Q: The target is the negative modulator of initiation of replication from Ferrimonas balearica.

Its sequence: MKYIEIDDELYRYIASNTQQIGESASDILRRLLGLEVTAEAESIPERISEPSMEGVEEAAPVRSAVAEAGVFEELVDDEQLPRQKGAVGRFLYLLDCLYRQHPSAFDGVLAIRGRDRLYFSQSKEALLKASPSANPKQIGASPFWVSANNNTAKKRAILEEVLEILGCQKALAARIAEQV

The starting minibinder: QSRVDKMFGAFLEVIRIVEDPDDRKQVLVQFREFLEKARAYRRDPGDRRIRDDLFEFMEDVYEGFFAQYLPPEEYDDFLNS

The predicted pose of the binder on its target:
Amino acid sequence: MKYIEIDDELYRYIASNTQQIGESASDILRRLLGLEVTAEAESIPERISEPSMEGVEEAAPVRSAVAEAGVFEELVDDEQLPRQKGAVGRFLYLLDCLYRQHPSAFDGVLAIRGRDRLYFSQSKEALLKASPSANPKQIGASPFWVSANNNTAKKRAILEEVLEILGCQKALAARIAEQV
Amino acid sequence: QSRVDKMFGAFLEVIRIVEDPDDRKQVLVQFREFLEKARAYRRDPGDRRIRDDLFEFMEDVYEGFFAQYLPPEEYDDFLNS
């Protein structure tokens, strides 16, 4: 049995979710989390994963598939950006646009590294192995995955590097990235 | 601290509303990591490395995960605490 320290707010919340007299905090937390934490994951991974694609928020309107001249410039004030959910939504949307525009060159993003973390991979598992809390997200329908758990400043810095790798001029890259 | 308390509340709120199985697994992993970092911070709140590590993690999670589930007003409130 392992013990953790919790503050009064967590304690009160756990206690307020008691459904049976005498049930343990572990029992309450497992119920609240909706998952067997140390469970032998077989009950969830396969079946539930399939339905999750139905609830996908595909970030990939086909806006950029058509443009040749000024491809990077079209991402400035893109109509779909305000429709994305938060900075993470805008980040994923722009990466998908860039993959669609530059599918052959996009593997250059695999060279982008943070100080102590991996940002891009073609393996979801590699991102999770590098950081269990990476929150990996697939970039559109591409074979590429990105760690989504980065603050906005980091997302902007990552996106600037992606844009420059793909040939975008620095000033325009900064302009596009500030939209995240 | 006040920002840590708000982060804890946000975790509990997101845990209750997340339905996607992969996201439910992720929020659990993030919550455990948050609790470990918050515990370290409460034991030694003067250690700048511990504080910066916790606060960077909280921002990473909020802007990478919670932003898809919580209204923007909550994040503004978190940042101002």

A: All the structures and binding effects discussed here come from computation rather than measurement.

Q: The first round pairs Q26M with Q68K. What happens?

A: The design ranks far worse than the start. Originally, the binder's Gln26, in helix 2, hydrogen-bonds to the backbone of target Pro132 and Asn135, while its loop residue Gln68 rests against target Val88. The mutant cannot be placed reliably on the target, and neither mutation can be blamed alone. The start remains the template, the best design so far, on which each round builds.

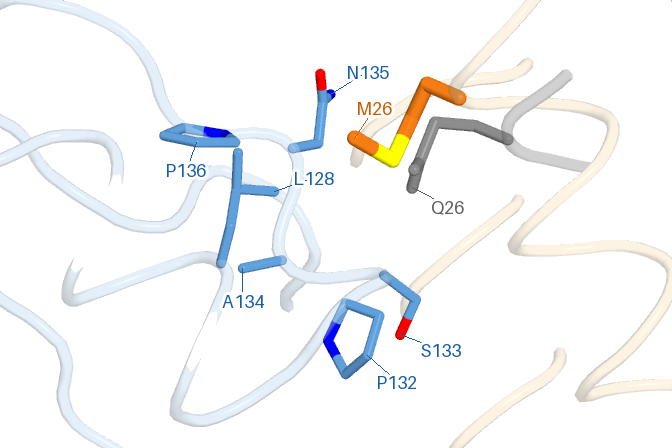
Q26M near target Pro132, Asn135 and Pro136, with the old side chain gray, the new one orange and target residues blue. Only one of the repeated predictions is pictured each time, with dashes for its possible hydrogen bonds; a bond that most other predictions lack is treated as absent in the text.

Q: What about Q68E on its own?

A: Predicted affinity rises, and this becomes the template. Binder residue 68 trades its packing on target Val88 for a hydrogen bond from its backbone to target Lys85, and the binder shifts. A negative side chain may suit the neighborhood of that lysine, though no salt bridge appears.

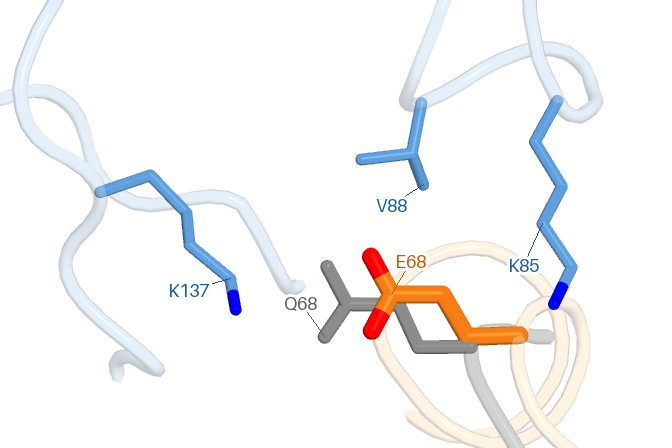
Q68E with target Lys85, Val88 and Lys137.

Q: How does Q30L fare?

A: It is a far poorer predicted binder, so the template keeps Gln30. Both side chains pack from helix 2 onto target Ser133, but with leucine the binder moves, and its Gln26 loses a hydrogen bond to the backbone of target Asn135. Leucine's branched shape may fit this spot badly.

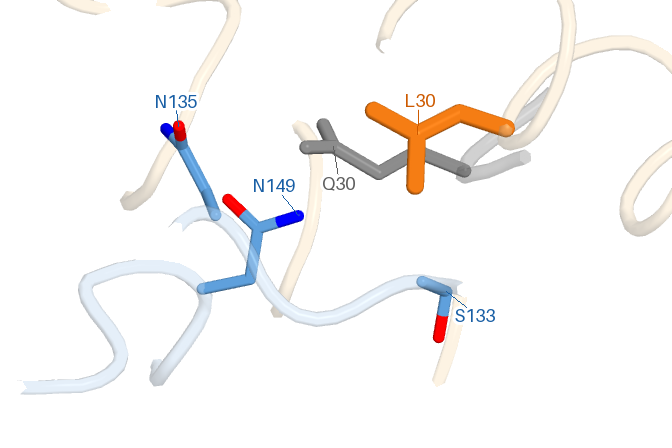
Q30L with target Ser133, Asn135 and Asn149.

Q: And G64M, in helix 3?

A: Predicted affinity falls sharply, and the mutation is dropped. The backbone of binder Gly64 hydrogen-bonds to target Asn135, whereas the methionine version has no dependable bound arrangement. Glycine has no side chain, so it plausibly allows a close approach that methionine blocks.

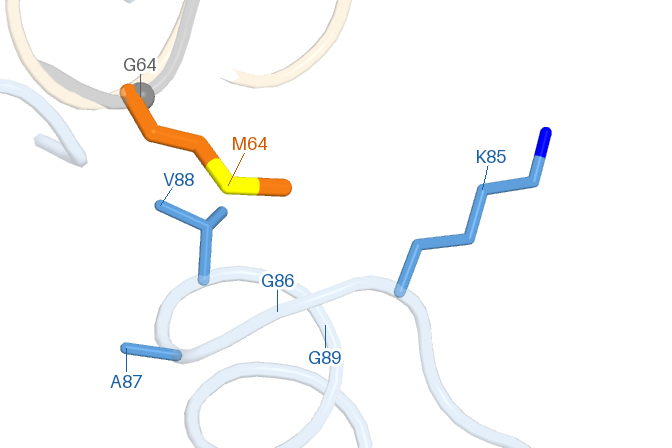
G64M with target Lys85 through Gly89, the old binder overlaid on the new pose.

Q: What comes of R24F together with R32E?

A: The ranking hardly moves, and the template stays. Neither arginine, both in the binder's helix 2, has a stable partner on the target. The new Phe24 only grazes target Tyr13, and Glu32 brushes target Leu33 and Leu35. Helix 1 picks up some packing as the binder shifts, without evident benefit.

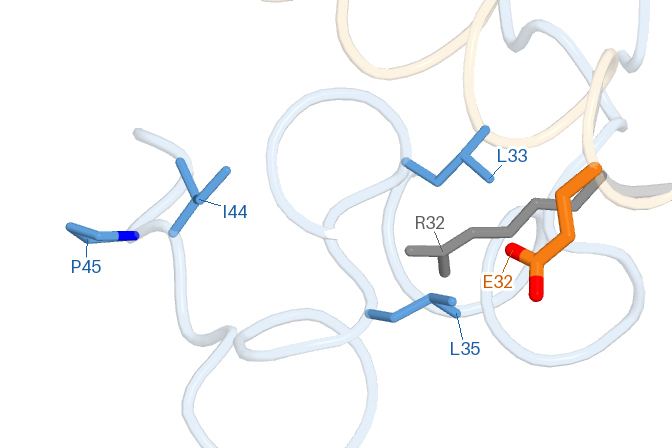
R32E with target Leu33, Leu35, Ile44 and Pro45.

Q: What does D60V do?

A: It is expected to hurt badly and is not kept. From helix 3, binder Asp60 forms salt bridges with target Arg117 and Lys154, packs against target Asn149 and Asn150, and hydrogen-bonds to the backbone of target Asn151. Valine's side chain offers neither charge nor hydrogen bonding to this polar, positive site, which may be why no reliable complex emerges.

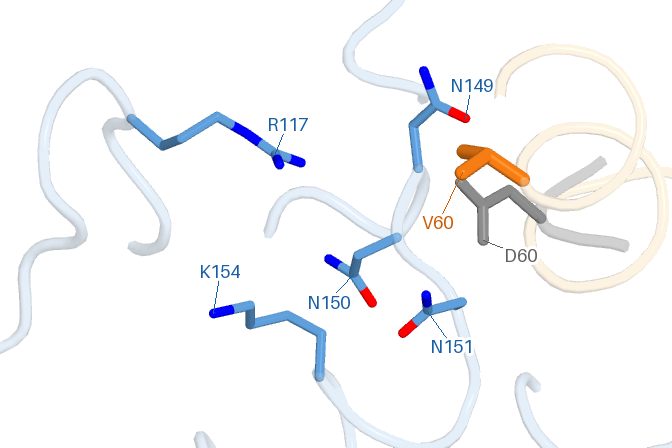
D60V with target Arg117, Asn149, Asn150, Asn151 and Lys154.

Q: How about F31W?

A: Predicted binding is essentially unchanged, so the template retains Phe31. That helix 2 residue has no consistent contact here, while the larger tryptophan reaches target Leu33. The binder also shifts, and its Asp60 loses the salt bridge to target Arg117, so gains and losses may cancel.

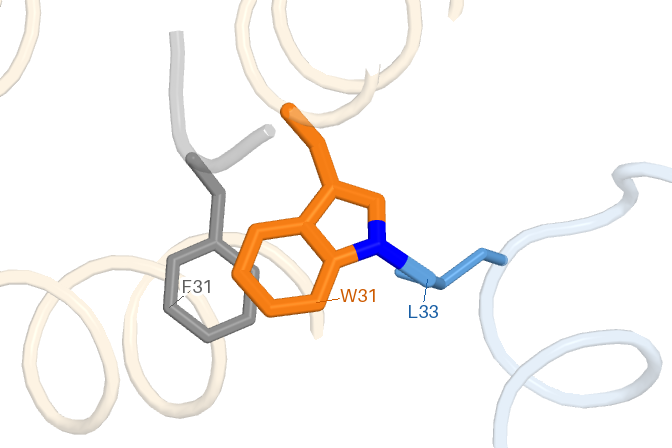
F31W with target Leu33.

Q: The next round combines I15G and D60N. What is the result?

A: This design is predicted to bind far more weakly and is set aside. Binder Ile15, in helix 1, has no lasting contact in the template, and glycine there just skims target Gly22 and Glu23. Binder Asn60 still lies against target Asn149 and Asn150, but the salt bridges and hydrogen bond of the aspartate are gone, as is the salt bridge from binder Glu56 to target Lys154. Asparagine is about the size of aspartate, which suggests that charge matters. However, glycine can also destabilize a helix, and this round cannot separate the two effects.

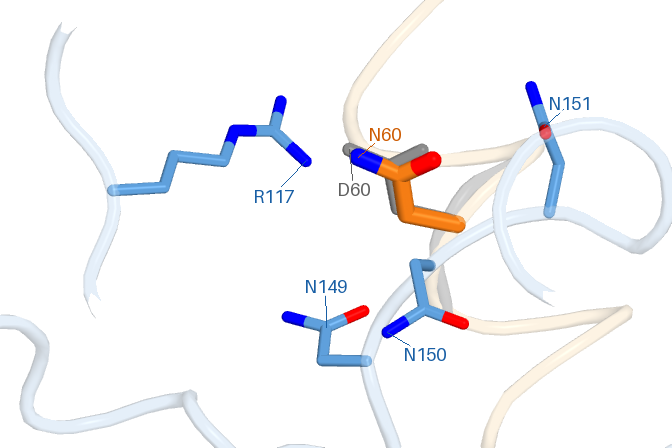
D60N with target Arg117, Asn149, Asn150 and Asn151, the old binder overlaid on the new pose.

Q: What about Q26M with Q30M?

A: The pair makes a better predicted binder, and both mutations join the template. Binder residue 26 gives up its hydrogen bond to the backbone of target Asn135 and instead packs against that residue and target Ser133. Binder residue 30 keeps its contact with Ser133 and now reaches target Asn135 and Asn149 too. The binder's Val29 also settles onto Ser133, and the backbone of its Val61 hydrogen-bonds to Asn149.

Long, flexible methionines may follow these target loops in a way that leucine at position 30 cannot, though neither earns the credit alone. Q26M also appears in the first round, so it is evidently tolerated in different company.

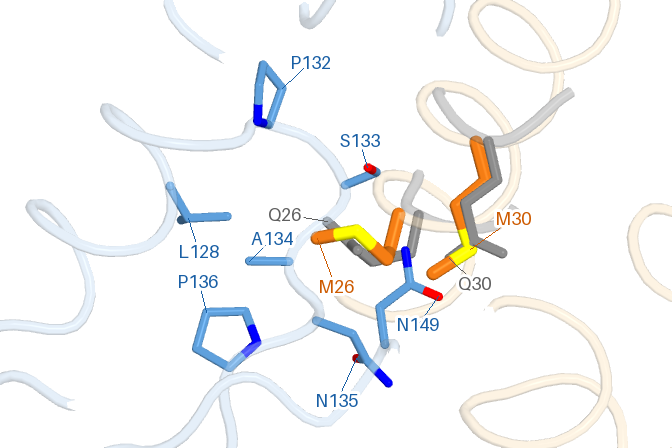
Q26M and Q30M with target Ser133, Asn135 and Asn149.

Q: How do F8I and E68Q do together?

A: They rank level with the template, which stays as it is. In helix 1, binder Ile8 meets target Leu33, where Phe8 has no regular partner. Binder Glu68 by now only lightly touches target Lys85 and Val88, and Gln68 hydrogen-bonds through its backbone to Lys85. That bond therefore does not require glutamate, and the contacts leave the earlier gain from Q68E partly unexplained.

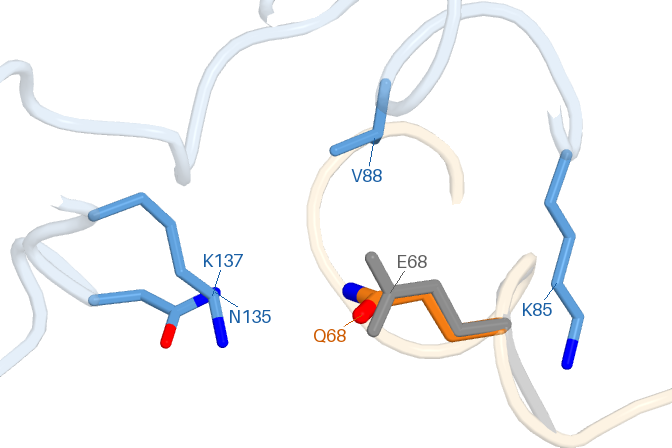
E68Q with target Lys85, Val88, Asn135 and Lys137, the old binder overlaid on the new pose.

Q: And R24N with R32I?

A: This probably ranks worse, and neither mutation is adopted. Binder position 24 has no stable contact either way. At binder position 32, a faint touch on target Ser43 gives way to packing against target Leu33. That looks chemically reasonable, so the contacts do not explain the apparent loss.

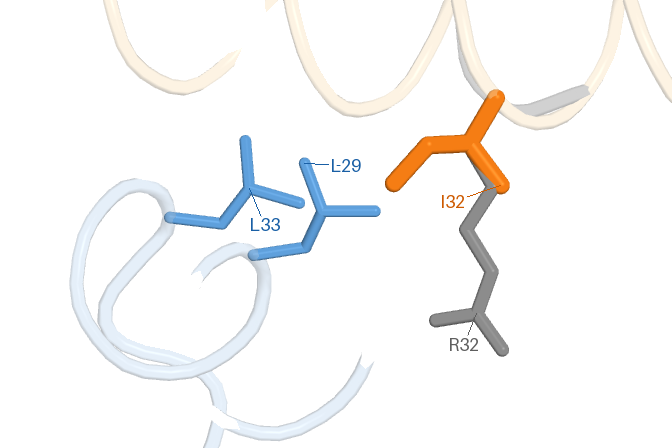
R32I with target Leu29 and Leu33, the old binder overlaid on the new pose.

Q: What is the effect of L28I, in helix 2?

A: There is no real change in predicted affinity, so Leu28 stays in the template. The leucine only grazes target Leu33, while isoleucine, in a shifted complex, sits against target Asp7. A hydrocarbon side chain presumably gains little from an acidic neighbor.

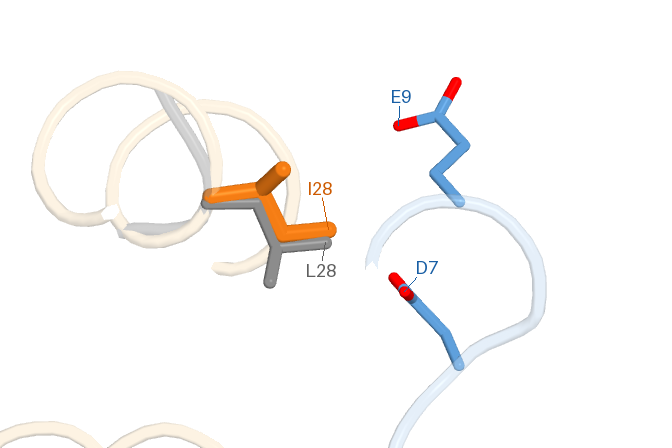
L28I with target Asp7 and Glu9, the old binder overlaid on the new pose.

Q: Where does I15M plus R39S land?

A: It is probably a poorer predicted binder, and the template is unchanged. Neither original residue holds a steady contact. Binder Met15 now packs against target Ile4, and binder Ser39, in helix 2, brushes target Tyr13 and Leu32. These contacts offer no clear reason for a decline.

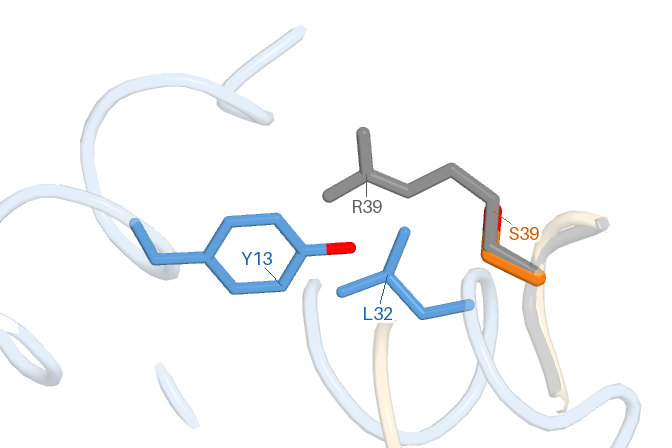
R39S with target Tyr13 and Leu32, the old binder overlaid on the new pose.

Q: What about L79M, in helix 4?

A: It ranks slightly better and is carried forward into the template. Neither leucine nor methionine here makes a sustained contact with the target. The binder does shift, so the small gain may be indirect, but no specific interaction accounts for it.

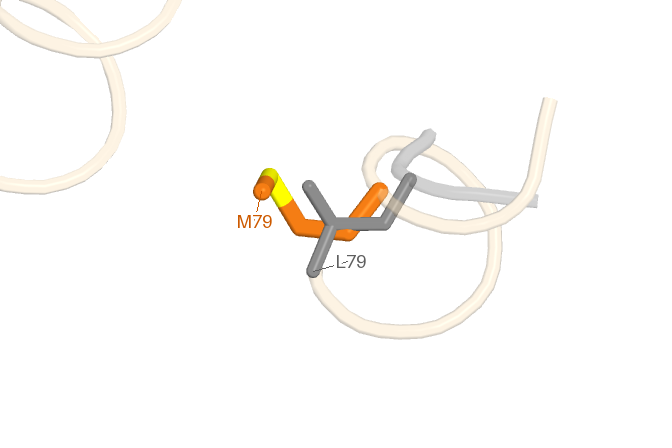
L79M, the old binder overlaid on the new pose, with no target residue near enough to draw.

Q: How does V61S compare?

A: It ranks about the same and is left out. The backbone of binder Val61, in helix 3, hydrogen-bonds to target Asn149, while serine keeps no stable contact. The binder's Asp23 also loses its salt bridge to target Lys137, and its Met30 loses packing. New contacts may compensate, including a hydrogen bond from binder Arg16 to target Asn17.

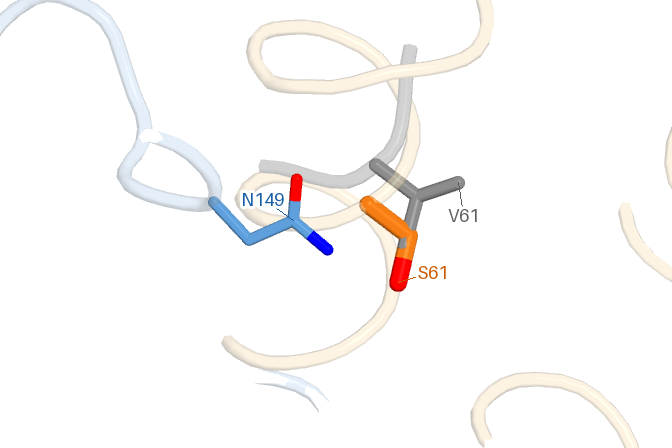
V61S with target Asn149.

Q: And F31Y?

A: Predicted affinity holds roughly steady, and the template keeps Phe31. That ring now lies against target Leu29, whereas tyrosine meets target Ile4 as the binder repositions. With tryptophan also neutral earlier, the predictions show no clear preference among these aromatic side chains.

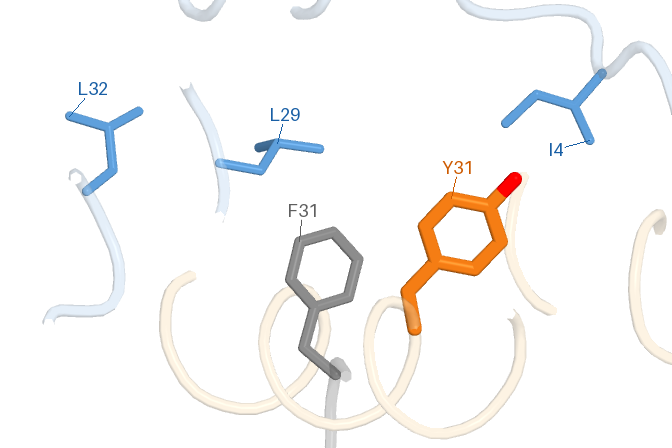
F31Y with target Ile4, Leu29 and Leu32.

Q: What happens with M30S?

A: The design is predicted to bind more weakly, so the template keeps Met30. The methionine packs against target Asn149 and Asn135, while serine scarcely reaches target Ser133. The binder also loses Val29's packing on Ser133, Asp23's salt bridge to target Lys137 and a hydrogen bond from Asp60 to target Asn151. This single mutation supports a role for methionine's reach, and the earlier leucine result suggests that shape matters too.

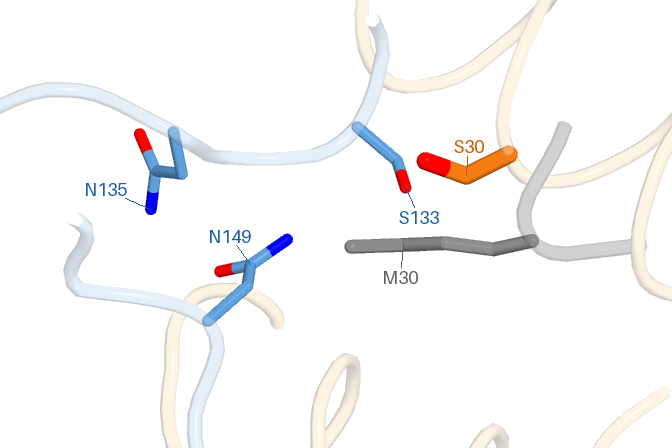
M30S with target Ser133, Asn135 and Asn149.

Q: Which design is best overall?

A: The template carrying Q26M, Q30M, Q68E and L79M. It ranks far better than the start, with moderate confidence in its predicted interface.

Its sequence: QSRVDKMFGAFLEVIRIVEDPDDRKMVLVMFREFLEKARAYRRDPGDRRIRDDLFEFMEDVYEGFFAEYLPPEEYDDFMNS

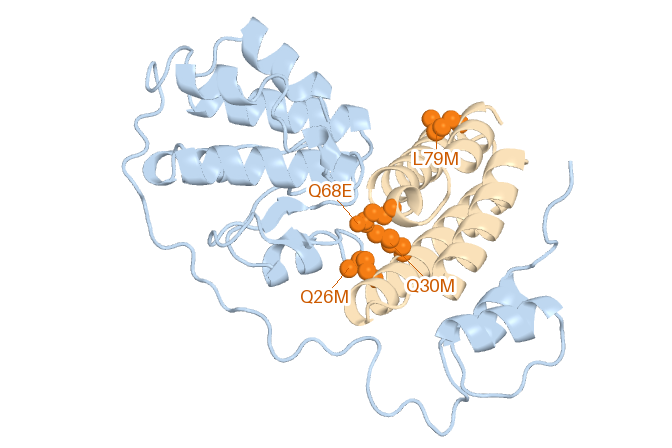
The whole final complex, with the target pale blue, the binder pale orange and the side chains that differ from the start as orange spheres.

Q: What does this target want from a binder?

A: The predictions favor an acidic helix 3 facing the target's positive residues. Binder Asp60 pairs with target Arg117 and Lys154, and both designs that replace it rank far worse. Binder Glu56 also pairs with Lys154, and binder Glu63 hydrogen-bonds to the backbone of target Thr152, though neither is tested by mutation.

On helix 2, they favor long, flexible side chains, with methionines at 26 and 30 lying along target Ser133, Asn135 and Asn149. The binder's Asp23, Val29 and Glu33 add a salt bridge, packing and a hydrogen bond nearby. Glutamate at binder position 68, near target Lys85, is favored less firmly, and methionine at 79 only slightly.

They argue against removing the charge at binder position 60, putting bulk at 64, or using leucine or serine at 30. Extra contacts with the target's N-terminal region vary from one modelled complex to the next and bring no clear predicted gain.